# Reshaping a minibinder against ribosomal protein uS15

The starting design is an 82-residue minibinder that lays two helices against a mostly helical site on small ribosomal subunit protein uS15. Every structure and binding outcome here is computed rather than measured.

Target sequence: MGRMHAPGKGLSQSALPYRRSVPTWLKLASDDVKEQIYKLAKKGLTPSQIGVILRDSHGVAQVRFVTGNKILRILKSKGLAPDLPEDLYHLIKKAVAVRKHLERNRKDKDAKFRLILIESRIHRLARYYKTKRVLPPNWKYESSTASALVA

Starting binder sequence: SGKRRRRRRRQRRMLRKFERVLRFILRRARRRGGRLTRREREEAREEAYDVMDYMIDLMGDDADEDFIEEMLRLIRRFLRRL

The predicted pose of the binder on its target:
């Protein structure tokens, strides 16, 4: 399923409609912490890796609630994360929902197989978008941080 | 060697998982108890190949030529049952 992707037309801050304000918990963070997030993302680190580094290296009070999900939101607001094509977004959303269901219902083998099918479709579609340069060539679906991609 | 033995065990686990996923695709496609339409068969076939490609990528270097041939044998058996 190859769908036209819109972000190839002016990628700066056009995907972030509410850029005038930041989350309340981030308003108290130092500019130094924010700059570290941007620098680590530019080095290719994932939001989860960035979170670990910040909590290991900086004052816990400023980063206490900083998770990979919130770091991804910060990066999206600055335009440092790629926009997901709509069809890939919906597949990942479906995978997150099935995975959440499996956390509550570990005996549901049909859902387990259904998740494998969804993840294989995500894999194929991501590869397609990498060949079209809609996604970075090093983009990777990770189930551990997928909820942040579609939150 | 120990590295080769570990690779074979990983291959066998993935082949068993692949076979179970293929049976799930077939069961799901036949849920309504009738013959599959041409479109339904094409979709099931596409799903099977998507899973194979995904599992080959997950295996990385452990996906040798023999492993891929075994996956293809499972696909051919699956296609005959569609």

On binder helix 1, R20, V21, F24 and I25 cover a hydrophobic patch of target F113, I116 and L117, while binder R27 pairs with target D110. On helix 2, E46, D50 and D53 form salt bridges among target R121, R124 and R127, and binder Y54 and D57 meet target H123. Each mutant is built from, and compared with, the working design, the best so far.

## K17N and F24H

What would you expect from K17N and F24H in helix 1?

Expect much weaker binding. Binder K17 only grazes target I116, but F24 lies against target D110, F113 and L117. The mutant cannot be placed reliably, perhaps because polar histidine suits that patch poorly, though either change could be responsible.

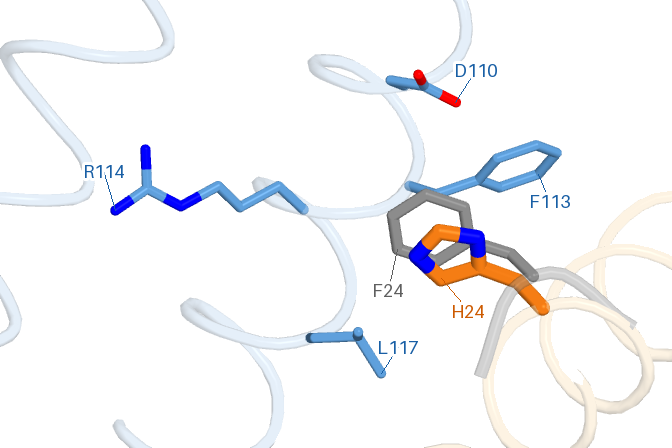
F24H beside target D110, F113, R114 and L117, with the old side chain gray, the new one orange and target residues blue. The close-ups each come from a single predicted structure, whose polar contacts are dashed; the description keeps to bonds found in a majority of the models.

## F24Y and D57S

How do F24Y and D57S compare with the working design?

Predicted binding improves, and both changes are carried forward. Binder Y24 keeps an aromatic ring against target D110, F113 and L117, while binder S57 meets target H123 without aspartate's hydrogen bond. These contacts do not explain the gain.

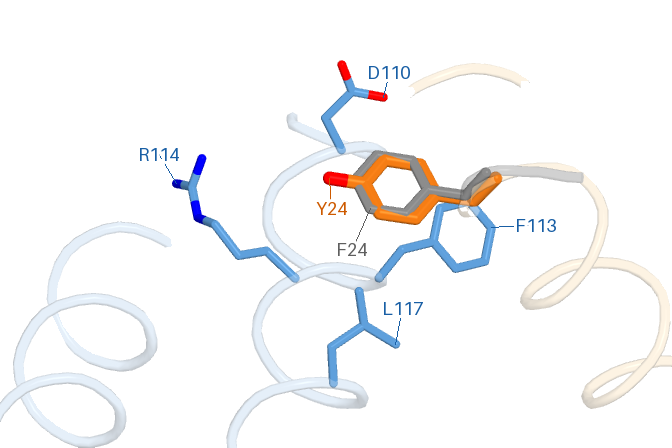
F24Y beside target D110, F113, R114 and L117.

## E47M and Y54L

Is binding preserved, improved or reduced after E47M and Y54L in helix 2?

Greatly reduced, the prediction says. Binder E47 only brushes target L117 and R121, whereas Y54 rests on target E119, S120 and H123 and hydrogen-bonds to E119. No dependable arrangement emerges for the mutant. Losing tyrosine's ring and hydroxyl is a plausible cause, but it is not isolated.

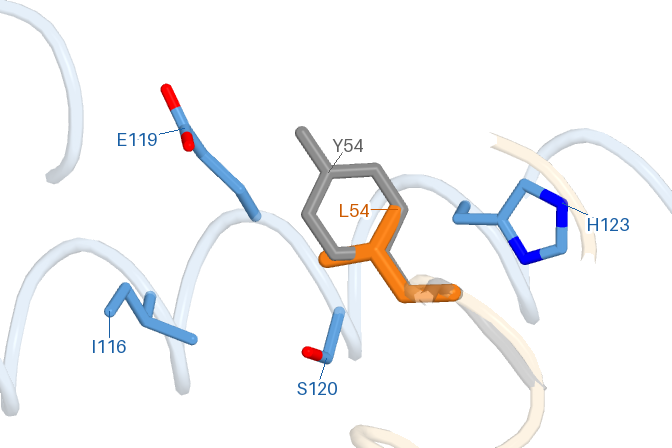
Y54L laid onto the earlier pose, with target I116, E119, S120 and H123.

## R20Q and Y24F

What should happen with R20Q and Y24F?

Expect weaker binding. Binder Q20 still meets target F113, and binder F24 keeps the ring's partners and adds target R114, so the contacts offer no clear reason. The missing hydroxyl, the missing charge or both may matter.

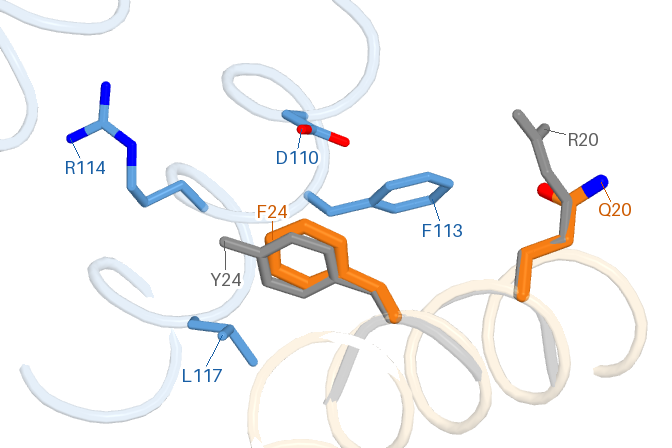
Y24F and R20Q near target D110, F113, R114 and L117, with the old binder laid onto the new pose.

## S57Q

Where does S57Q stand against the working design?

Its modelled binding is far worse. Like serine, binder Q57 touches target H123, and it even adds a hydrogen bond there. The loss is unexplained, a reminder that an extra hydrogen bond need not improve a design.

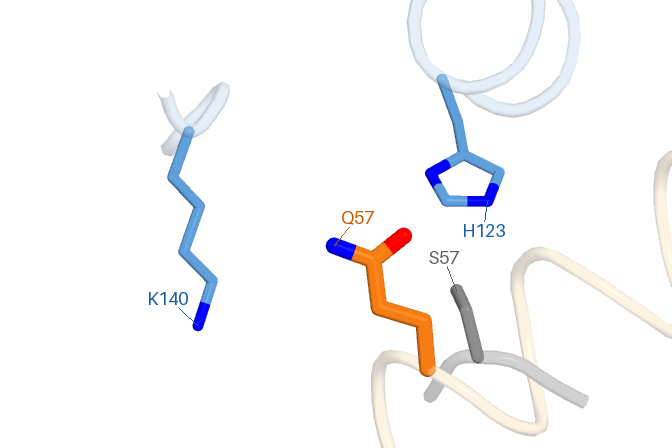
S57Q with target H123 and K140.

## E46L

Does binding hold, rise or fall with E46L?

It is predicted to hold about level, and the change is not kept. Binder L46 gives up the salt bridge to target R124 and finds no lasting partner. Binder D50 loses its bridge to target R121 and binder V51 leaves target I116, while binder D53 gains a hydrogen bond to target H123. The bridge from position 46 seems dispensable.

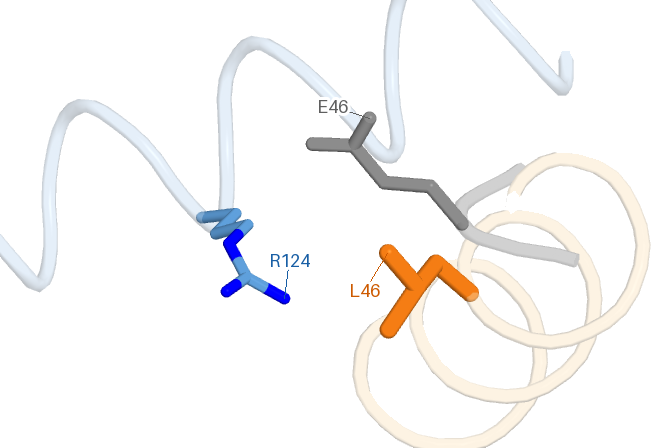
E46L with target R124.

## D53K

What would D53K do?

Expect weaker binding. Binder D53 forms a salt bridge with target R127, whereas lysine merely skims target H123. A positive charge probably sits badly beside this arginine-rich stretch.

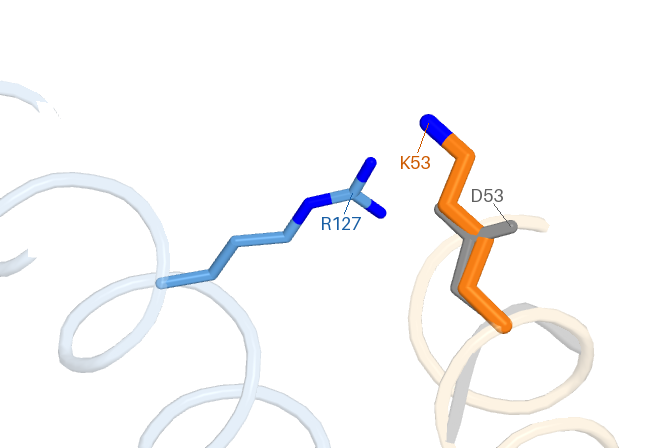
D53K with target R127.

## E46D and D50Q

How do E46D and D50Q fare together?

Predicted binding is severely impaired. In the working design, binder E46 pairs with target R124, and binder D50 lies against target S120 while bridging R121 and R124. The mutant has no trustworthy placement. Since position 46 tolerates leucine, neutralizing D50 is the likelier cause, though unproven.

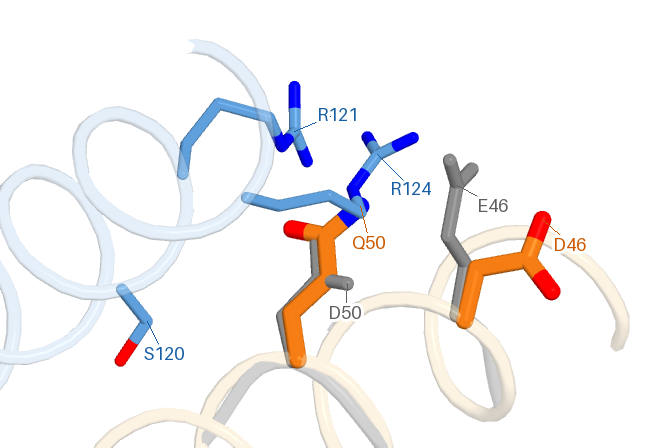
D50Q and E46D laid onto the earlier pose, with target S120, R121 and R124.

## Y24K

Is binding maintained, strengthened or weakened by Y24K?

Sharply weakened, as computed. The binder loses the ring covering target D110, F113 and L117, and its position becomes uncertain. A flexible, charged lysine is presumably a poor substitute on this largely hydrophobic surface.

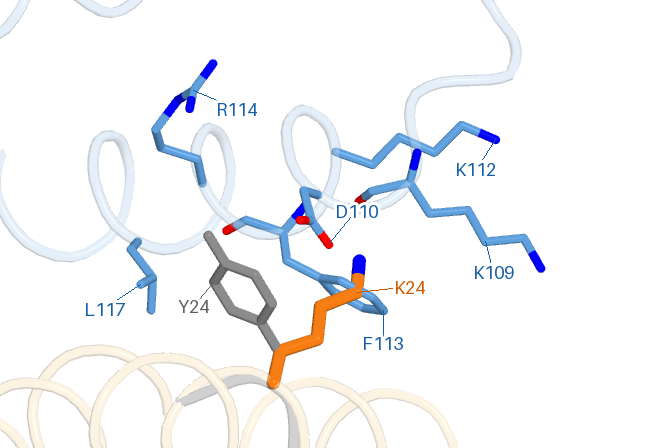
Y24K laid onto the earlier pose, with target residues including D110, F113 and L117.

## E46Q

What would you anticipate from E46Q?

Expect stronger binding, so Q46 joins the working design. The salt bridge to target R124 gives way to a glancing contact, which does not explain the gain. One possibility is less repulsion among the binder's neighboring acidic residues.

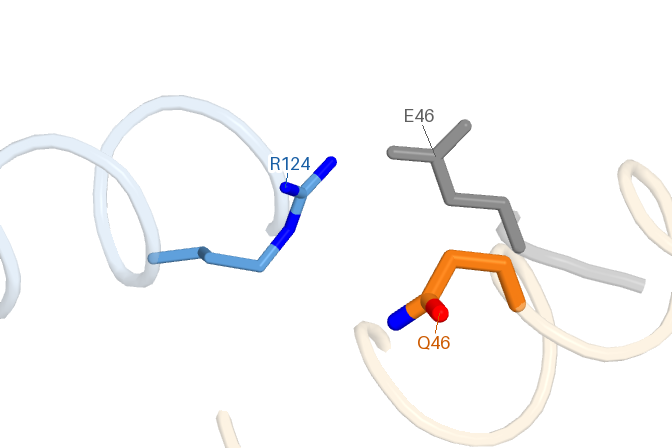
E46Q with target R124.

## V21A and D53E

How does a mutant with V21A and D53E compare?

It is predicted to bind far more weakly. Binder V21 nestles against target F113 and I116, and binder D53 bonds with target H123 and R127. The mutant finds no convincing fit. Alanine may leave a hydrophobic gap, or the longer glutamate may misplace its charge.

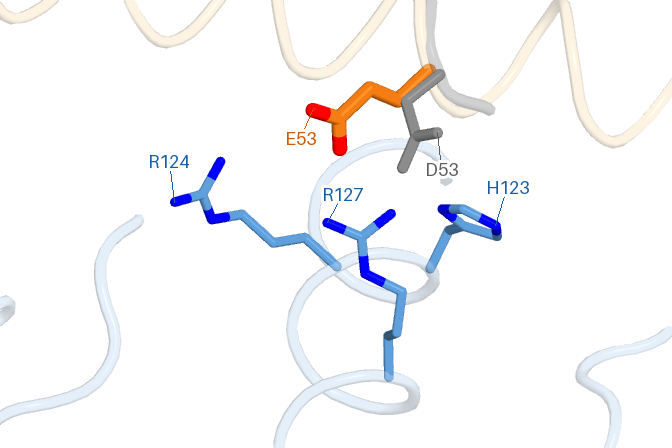
D53E with target H123, R124 and R127.

## M55S and S57K

Do M55S and S57K preserve, improve or reduce binding?

They greatly reduce it in the model. Binder M55 and S57 make only faint contact with target I116 and H123 respectively, yet the mutant cannot be positioned with confidence. Methionine may support the binder's own fold, or lysine may be repelled by the basic target surface.

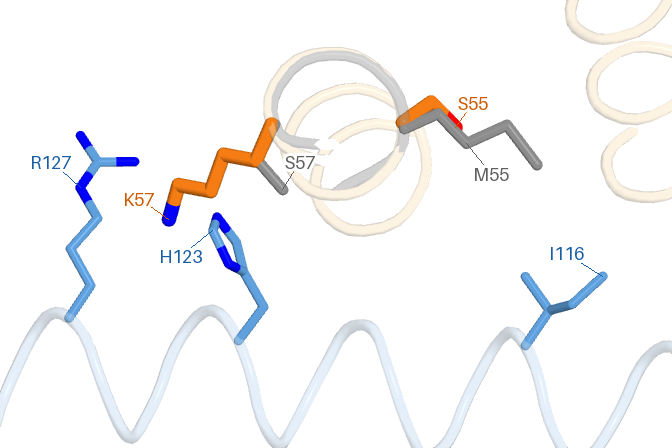
M55S and S57K laid onto the earlier pose, with target I116, H123 and R127.

## K17L and S57Y

What should follow from K17L and S57Y?

Expect stronger binding, and both changes enter the working design. Binder L17 replaces a charged side chain with a hydrophobic one against target I116, and binder Y57 meets target H123 more fully than serine. Either could help. Binder Q46 also settles against target R124, although binder R20 approaches the like charges of target K109 and K112.

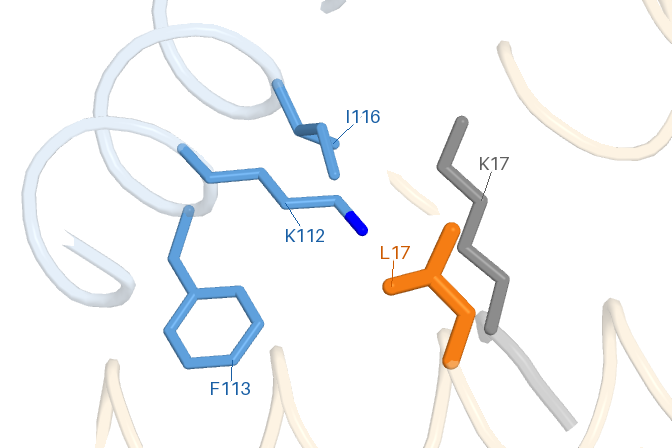
K17L with target K112, F113 and I116.

## Y24L and I25Y

Where do Y24L and I25Y leave the binder?

Far behind the working design in predicted binding. Both positions lose target L117 and touch only F113. Binder R27 loses its bridge to target D110 and binder R20 leaves target F113, with binder R28 taking up both partners. Uncovering L117 may be part of the cost.

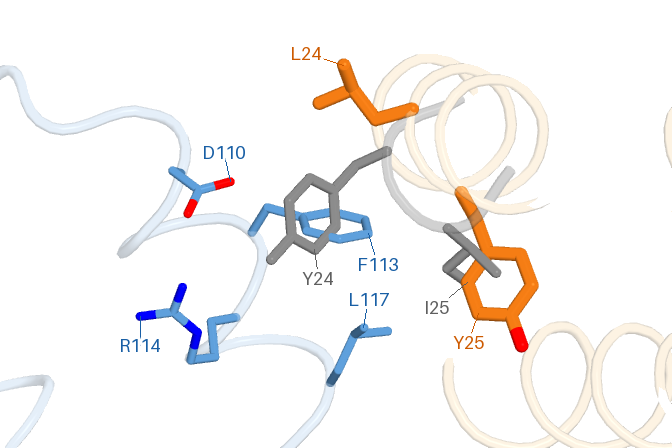
Y24L and I25Y with target D110, F113, R114 and L117.

## D53N

Does D53N raise, lower or preserve binding?

Predicted binding is roughly preserved, and D53 stays. Asparagine gives up the salt bridge to target R127 and only brushes target H123. Set beside D53K, this suggests that removing the charge is tolerated better than reversing it.

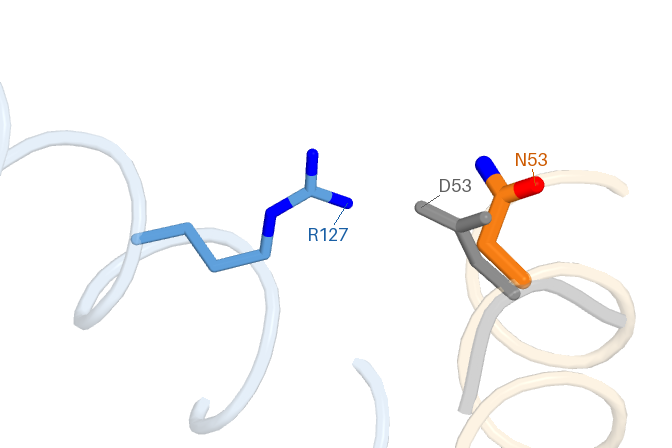
D53N with target R127.

## E47D and V51A

What would you expect of E47D and V51A?

Expect roughly unchanged binding, so neither is kept. Binder position 47 trades contact with target L117 for a salt bridge to R121, while binder A51 leaves target I116 and skims L117 and S120. Binder V21 and Y24 gain target L117 and R114 respectively, so gains and losses may cancel.

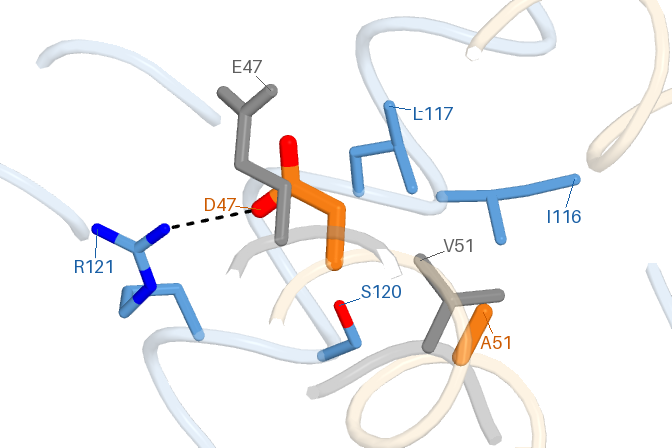
E47D and V51A with target I116, L117, S120 and R121.

## The design with K17L, F24Y, E46Q and D57Y

Which design comes out best?

The one carrying these changes from the start, which has far better predicted binding and a confidently modelled interface.

Final binder sequence: SGKRRRRRRRQRRMLRLFERVLRYILRRARRRGGRLTRREREEARQEAYDVMDYMIYLMGDDADEDFIEEMLRLIRRFLRRL

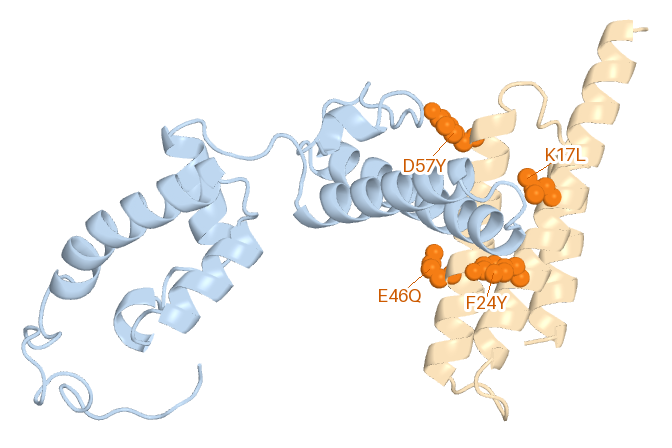
The final complex, with the target pale blue, the binder pale orange and side chains that differ from the start as orange spheres.

What does this target want from a binder?

On helix 1, the predictions favor hydrophobic cover for target F113, I116 and L117, supplied by binder L17, V21, I25 and an aromatic Y24, with binder R27 pairing with target D110. On helix 2, they favor an acidic D50 facing target R121 and R124, Y54 hydrogen-bonded to target E119, Y57 against target H123, and a neutral Q46. Several of these preferences rest on paired changes and remain inferences.

The predictions argue against lysine at binder positions 24 and 53 and glutamine at 57 and, less directly, against shrinking V21, neutralizing D50 or removing the ring of Y54. The salt bridges from binder positions 46 and 53 appear optional.